The target is the CRISPR-associated endoribonuclease Cas2 from Tepidiforma.

Target sequence: MDERWYAIAYDIPDNRRREALATWLEGWGERVQRSVFEFQLRPSEFARMLAGIRARIDPAVDQVRVYHLGARGYRSIEVPAGPPARPRPRWFIV

Starting nanobody, numbered sequentially along its chain: QVQLVESGGGLVQPGRSLRLSCAASGYTISFSRMAWYRQAPGKQRELVASIYKYAGPRYADSVKGRFTISRDNGKNTVYLQMNSLKPEDTAVYYCNVGRYRYWGQGTQVTVSS

Computed backbone of the complex, before any changes:
């Protein structure tokens, strides 16, 4: 279908709001760093996810950035060191 | 303690089908991202399919249209239906839950004449 690629980074001082947002985002995509997620979503799924972000943040103090990546940008992400959201493949050294 | 047990692997001819199962214990899968990975000899482990709480499933390009990930929350089990198998699908298949936290031991799939 017509899937698009996104990254979301956030800086949320309040522990409870930060945890609530992370839990919401984990239902939609991949946590690649402590406060960075990557997604492959249809536009209707993205709209629903974004609405849930707005419901979970305090816009006076929280910072959330949504990056629209494009398919080429997404496939071209370089990862010089493994993200914390994924185990290192040390048992699979080839 | 969380345990993931994969099953359903085997030796099959090209063009045939297999259904992999991953039964989870000590963990409720309906609330988590679930994924299947595979690793062929001499290659890095690669994501095959993932299923999310809210988003629809996602697939590697090499398996789109042939593989289907699904889950049965009542049985606490995730499945990978693998149709039109090719020699290139030969690998150990691993179940993964809770992002990268829990892995099964793997089940071998061999597609060969």
């Amino acid at each position: 279908m017509d899937e698009r690629w996104y990254a979301i980074a956030y800086d949320i001082p309040d522990n409870r709001r930060r945890e609530a947002l992370a839990t919401w985002l984990e239902g939609w995509g991949e946590r690649v760093q402590r406060s960075v997620f990557e997604f492959q979503l249809r536009p209707s799924e993205f709209a629903r996810m974004l609405a849930g972000i707005r419901a979970r943040i305090d816009p006076a103090v929280d910072q959330v950035r949504v990056y629209h990546l494009g398919a080429r940008g997404y496939r071209s992400i370089e990862v010089p060191a493994g993200p914390p959201a994924r185990p290192r493949p040390r048992w699979f050294i080839v | 303690q969380v345990q993931l047990v994969e099953s359903g692997g085997g030796l099959v001819q090209p063009g045939r089908s297999l259904r992999l199962s991953c039964a989870a214990s000590g963990y409720t899968i309906s609330f988590s991202r679930m994924a299947w990975y595979r690793q062929a000899p001499g290659k890095q482990r690669e994501l095959v399919a993932s299923i999310y709480k809210y988003a629809g499933p996602r697939y590697a390009d090499s398996v789109k249209g042939r593989f289907t990930i699904s889950r049965d929350n009542g049985k606490n089990t995730v499945y990978l239906q693998m149709n039109s198998l090719k020699p290139e699908d030969t690998a150990v298949y691993y179940c993964n839950v809770g992002r990268y936290r829990y892995w099964g031991q793997g089940t071998q799939v061999t597609v060969s004449s």

All structures and outcomes here came from computational prediction, and real binding may differ.

## Variant 1: Y52→D

The binder's Y52, in CDR2, lay against target W28 and G29 and hydrogen-bonded to E30. With aspartate there, computed binding went down sharply. No reliable pose emerged, probably because the mutation removed a broad ring and brought negative charge close to E30.

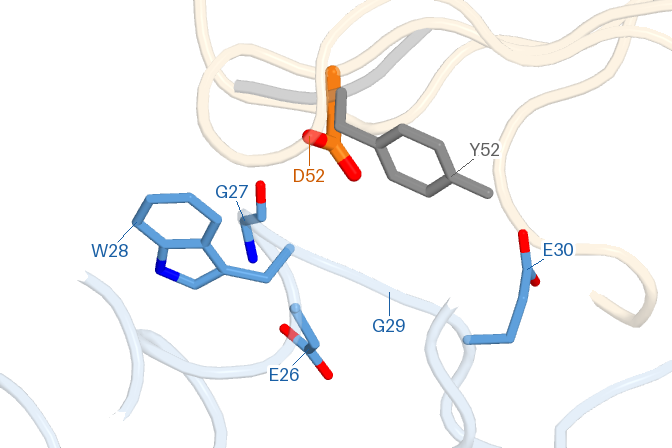
Y52→D overlaid on the earlier pose near target E26 to E30, with the old side chain gray, the new one orange and target residues blue. Only one of the repeated predictions is pictured each time, with dashes for its possible hydrogen bonds; the discussion ignores those that don't recur across predictions.

## Variant 2: Y52→E

Glutamate, a longer acid, replaced the same tyrosine over target W28, G29 and E30. This was predicted to weaken binding greatly. The pose was again uncertain, suggesting that extra reach remedied neither the charge nor the missing ring.

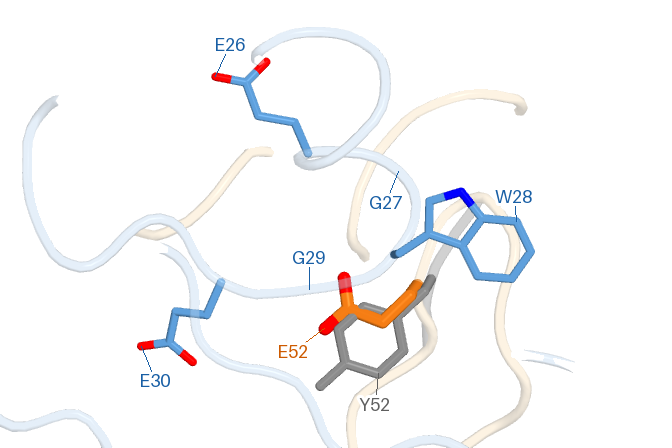
Y52→E beside target E26 to E30.

## Variant 3: A55→D

The binder's A55, in CDR2, touched target W28 and formed a backbone hydrogen bond with G27. Aspartate was predicted to destabilize the complex severely. The binder could not be placed with confidence; a carboxylate may have been ill suited to a spot beside W28 and near the target's acidic E45.

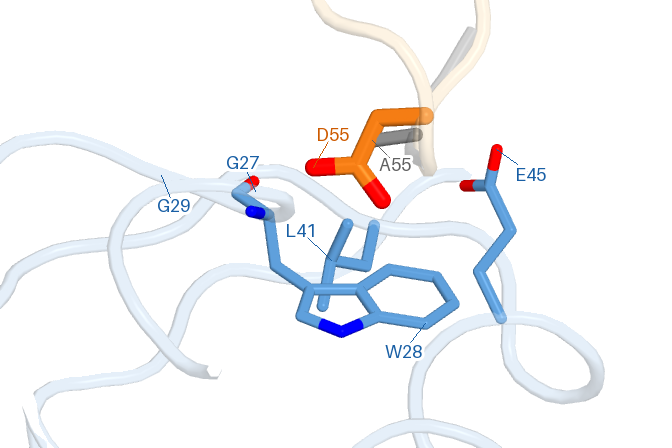
A55→D overlaid on the earlier pose near target G27, W28 and E45.

## Variant 4: R58→I

In CDR2, R58 formed salt bridges with target E3 and E45, rested on Q40 and hydrogen-bonded to its backbone. Isoleucine left computed binding essentially unchanged, and the starting design remained the running best. I58 only touched Q40, but the pose shifted and binder R99 gained a salt bridge to target E30, perhaps offsetting the losses.

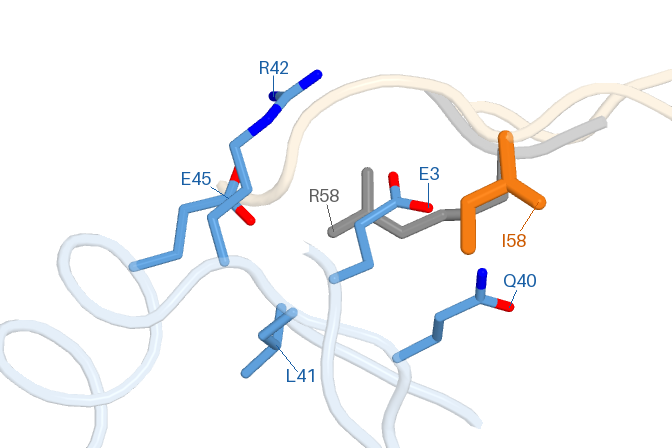
R58→I beside target E3, Q40 and E45.

## Variant 5: R99→S

The CDR3 residue R99 paired with target E26 but also lay near the like charge of target R31. Serine was predicted to strengthen binding, and this variant became the running best.

S99 hydrogen-bonded to E26, plausibly keeping a polar link without the repulsion. The pose also moved: binder S50 gained a hydrogen bond to target E30 and binder K53 a backbone bond to G27, while binder G56 and R58 lost their bonds to E45.

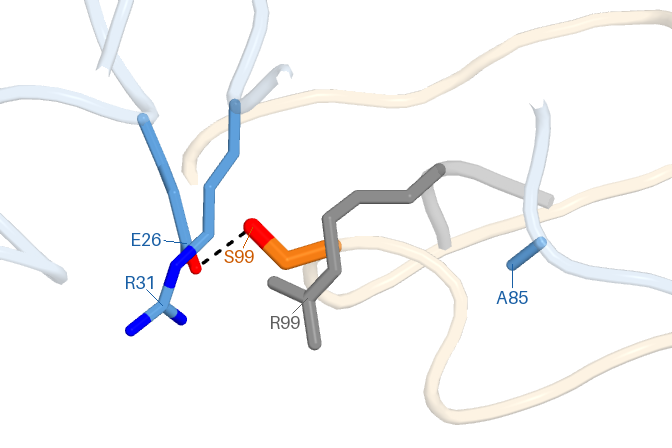
R99→S beside target E26 and R31.

## Variant 6: Y52→K and G56→S

In the running best, CDR2's Y52 covered target G27 through E30 and hydrogen-bonded to E30, while G56 only grazed E45. With lysine and serine in their places, computed binding went down steeply. There was no dependable pose. Losing the ring was a plausible cause, though the two mutations could not be separated.

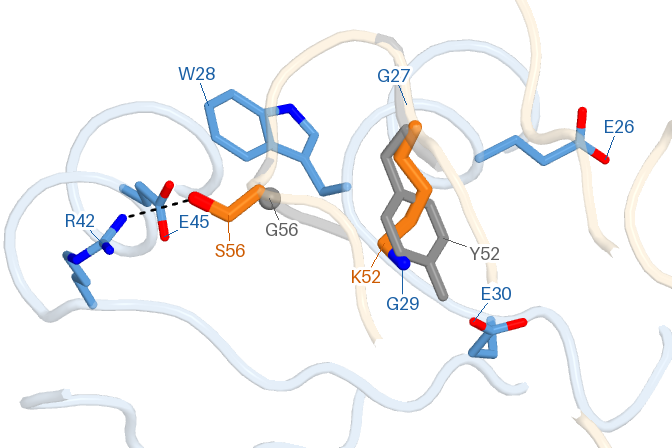
Y52→K and G56→S beside target E26 to E30, R42 and E45.

## Variant 7: I29→V

The binder's I29, in CDR1, had no lasting contact with the target. Shortening it to valine made no appreciable difference to computed binding, and the mutation was not kept. V29 likewise made no stable contact. Binder R45 and Y94 newly touched target A85 and P87, without evident benefit.

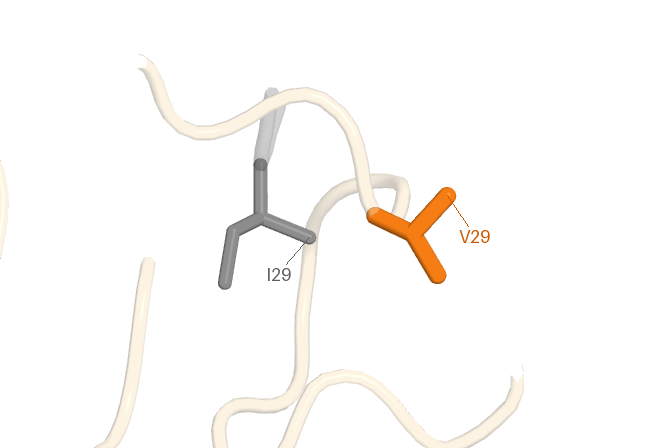
I29→V, with the old binder overlaid on the new pose and no target residue close enough to draw.

## Variant 8: S32→N

In CDR1, S32 hydrogen-bonded to the backbone of target T23 and leaned on E26. Asparagine was predicted to stabilize the complex and joined S99 in the running best. N32 kept both contacts and also reached target G27, although binder K53 lost its backbone bond to G27 as the pose adjusted. The larger amide probably fitted this helix surface more fully.

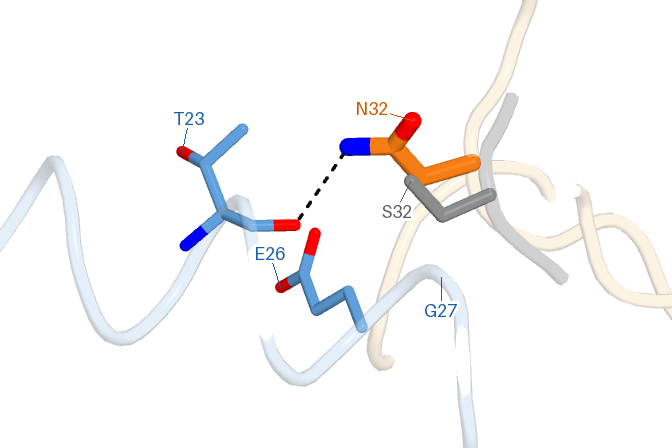
S32→N beside target T23, E26 and G27.

## Variant 9: N32→D

Aspartate replaced the binder's new asparagine, which had touched target T23, E26 and G27. Computed binding went down. D32 retained only the E26 contact, and the shifted pose brought binder R101 near target R31. Though shaped like asparagine, aspartate cannot donate a side-chain hydrogen bond and was probably repelled by E26.

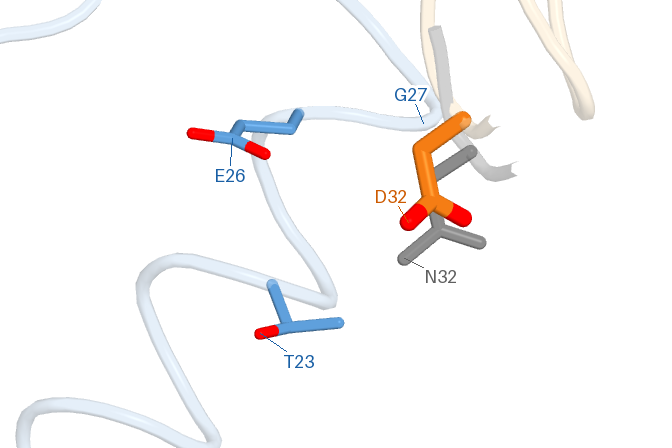
N32→D beside target T23, E26 and G27.

## Variant 10: Y52→F and R58→K

The binder's Y52 lay across target W28, G29 and E30, hydrogen-bonding to E30, while R58 engaged E3 and Q40. Together, these two CDR2 mutations were predicted to strengthen binding, and both entered the running best.

F52 gave up the hydrogen bond but also touched G27. K58 preserved the salt bridge to E3 and the contacts with Q40, including its backbone. The ring thus seemed to matter more than its hydroxyl, but neither mutation could be credited alone.

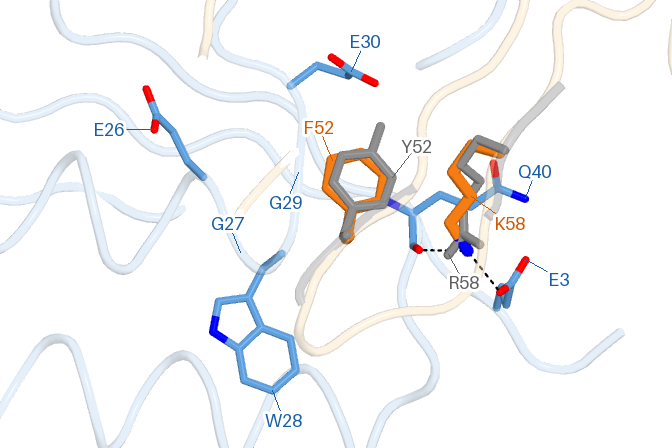
Y52→F and R58→K beside target E3, E26 to E30 and Q40.

## Variant 11: F52→R

The binder's F52 spanned target G27 through E30. Arginine in its place was predicted to destabilize the complex greatly, and no trustworthy pose was found. Charges of both signs had now fared poorly here, suggesting a need for an aromatic face over the two glycines and W28.

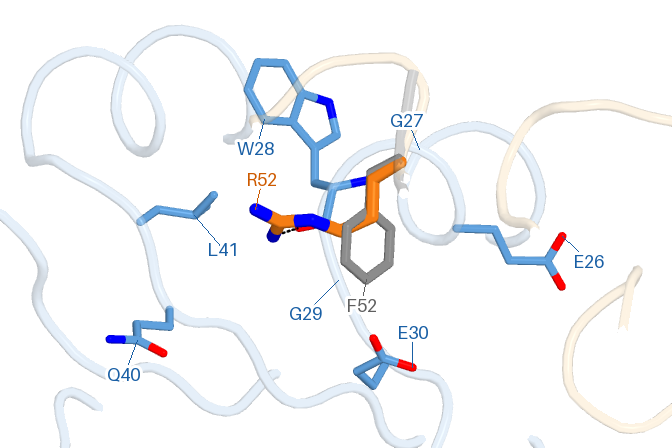
F52→R beside target E26 to E30.

## Variant 12: R33→H and S50→T

Two binder residues converged on target E30: R33 in CDR1 through a salt bridge and close packing, and S50 in CDR2 through a hydrogen bond. Histidine and threonine together sent computed binding far down.

Neither held E30, and H33 merely brushed E26. Binder A55 regained its backbone bond to target G27, but binder N32 and S99 lost hydrogen bonds to T23 and E26. Releasing E30 probably unsettled the pose, with each mutation's share unknown.

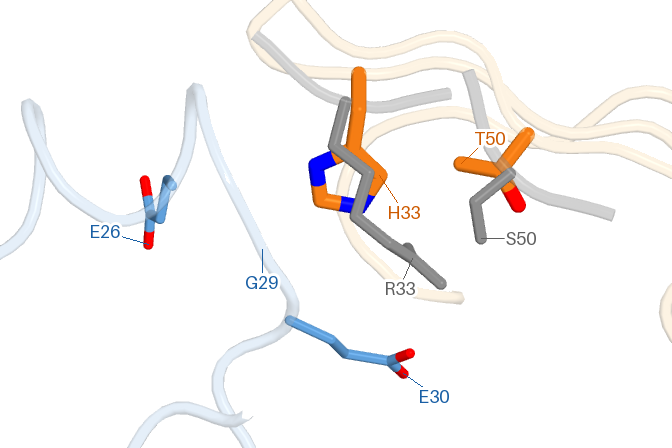
R33→H and S50→T beside target E26, G29 and E30.

## Variant 13: R33→Y

Tyrosine alone replaced the binder arginine paired with target E30. The mutation was predicted to weaken binding substantially. Y33 still rested against E30 but could form no salt bridge. The rearranged interface gained contacts, including a hydrogen bond from binder Y100 to E30, yet these apparently could not replace the charge pair.

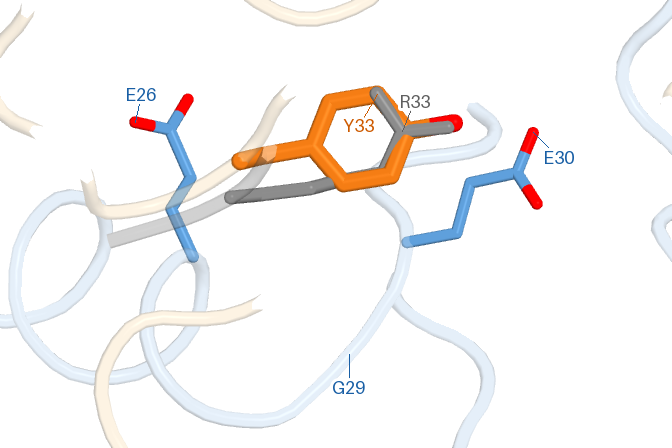
R33→Y beside target E26, G29 and E30.

## Variant 14: Y54→W

In CDR2, Y54 sat against target W24, G27 and W28, with a backbone hydrogen bond to G27. Computed binding held about level with tryptophan, so the running best kept tyrosine. W54 made the same contacts, suggesting that either ring suited this patch. As the pose moved, binder N32 lost touch with target G27, and binder W103 with P87.

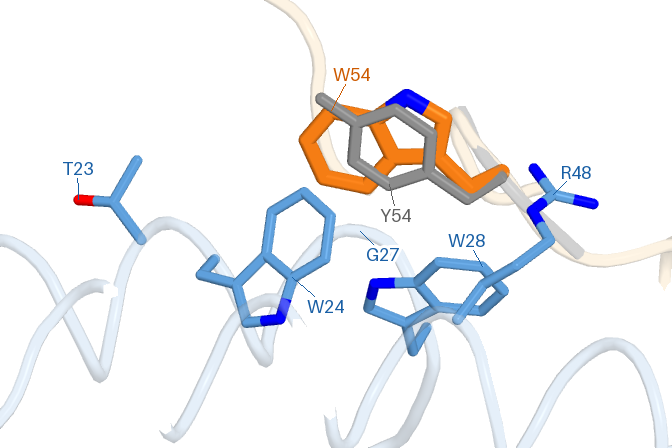
Y54→W beside target W24, G27 and W28.

## Variant 15: R33→K

The binder's R33, packed and ion-paired with target E30, was exchanged for another positive residue. Lysine was predicted to destabilize the complex, though less than tyrosine had. K33 kept the salt bridge but lost the packing, so arginine's flat guanidinium group probably contributed shape as well as charge.

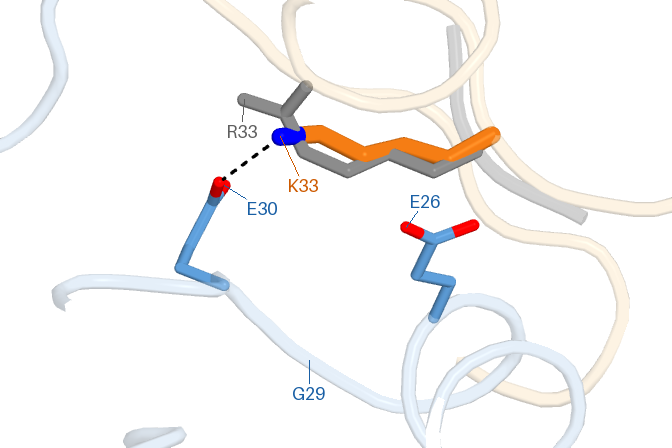
R33→K beside target E26, G29 and E30.

## Variant 16: N32→S and F52→Y

Two binder positions returned to their starting residues: N32, which touched target T23, E26 and G27, and F52, which covered G27 through E30. Computed binding went down. S32 lost the G27 contact, while Y52 recovered its hydrogen bond to E30 and binder A55 its backbone bond to G27. The decline fitted the earlier preference for asparagine, but tyrosine's part remained unresolved.

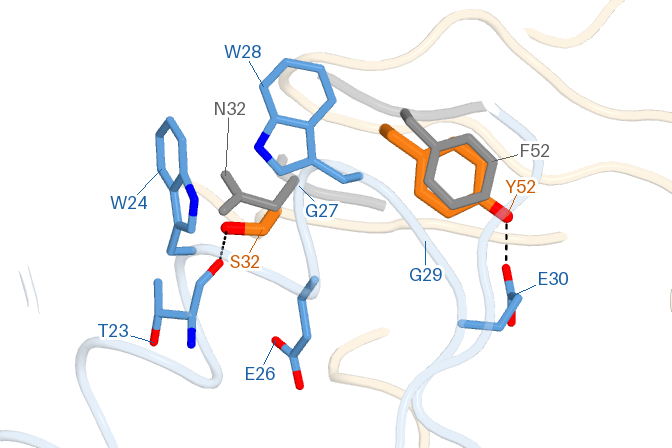
N32→S and F52→Y beside target T23, W24 and E26 to E30.

## Variant 17: R33→M

Methionine, long but uncharged, replaced the binder's R33 and its salt bridge to target E30. A large weakening of binding was predicted. M33 scarcely reached E26. Binder S50 and F52 also lost E30, and S99 its hydrogen bond to E26, despite new bonds from binder K53 and Y100. Arginine seemed to have held its neighbors in register.

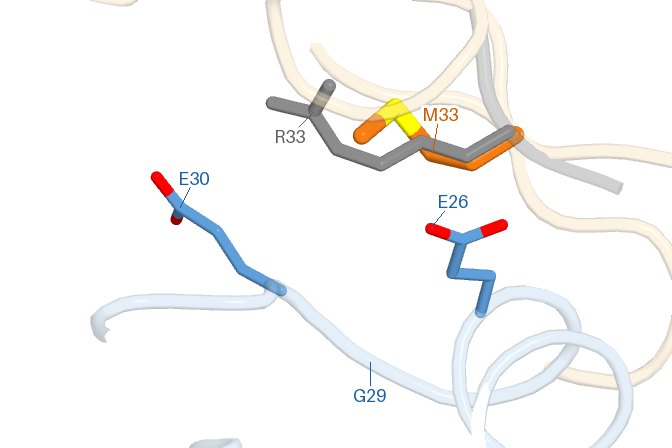
R33→M beside target E26, G29 and E30.

## What the predictions favored

The best design overall was variant 10, carrying S32→N, Y52→F, R58→K and R99→S. Its modelled interface was confident, and its computed binding was far above that of the start.

Final sequence: QVQLVESGGGLVQPGRSLRLSCAASGYTISFNRMAWYRQAPGKQRELVASIFKYAGPKYADSVKGRFTISRDNGKNTVYLQMNSLKPEDTAVYYCNVGSYRYWGQGTQVTVSS

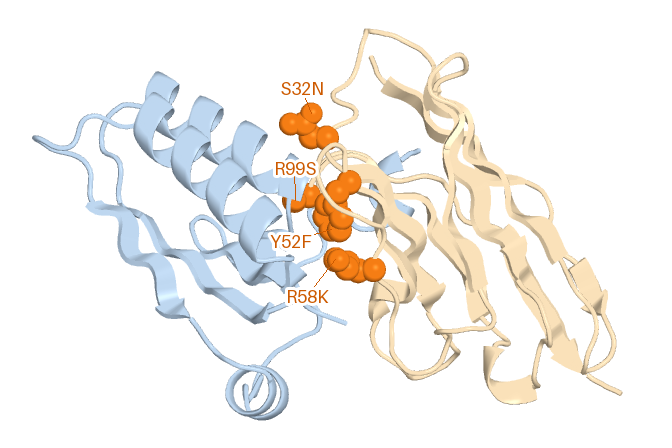
The final complex, with the target pale blue, the binder pale orange and side chains that differ from the start as orange spheres.

The predictions favored a binder centered on the target's stretch from T23 to E30. Binder position 33 called for arginine against E30, supported by a hydrogen bond from S50. Position 52 needed an aromatic ring over target G27 to E30, and position 54 accepted tyrosine or tryptophan against W24 and W28.

Neutral polar residues suited the binder positions beside target E26: asparagine at 32, bonding to the T23 backbone, and serine at 99, close to R31. Binder position 58 appeared more tolerant, with lysine linking target E3 and Q40. Binder A55 rested on target W28, and Y100 and W103 on P84 and P87.

The predictions argued against acids at binder positions 32, 52 and 55, positive charge at 52 or near target R31, and every tested replacement for the binder's R33.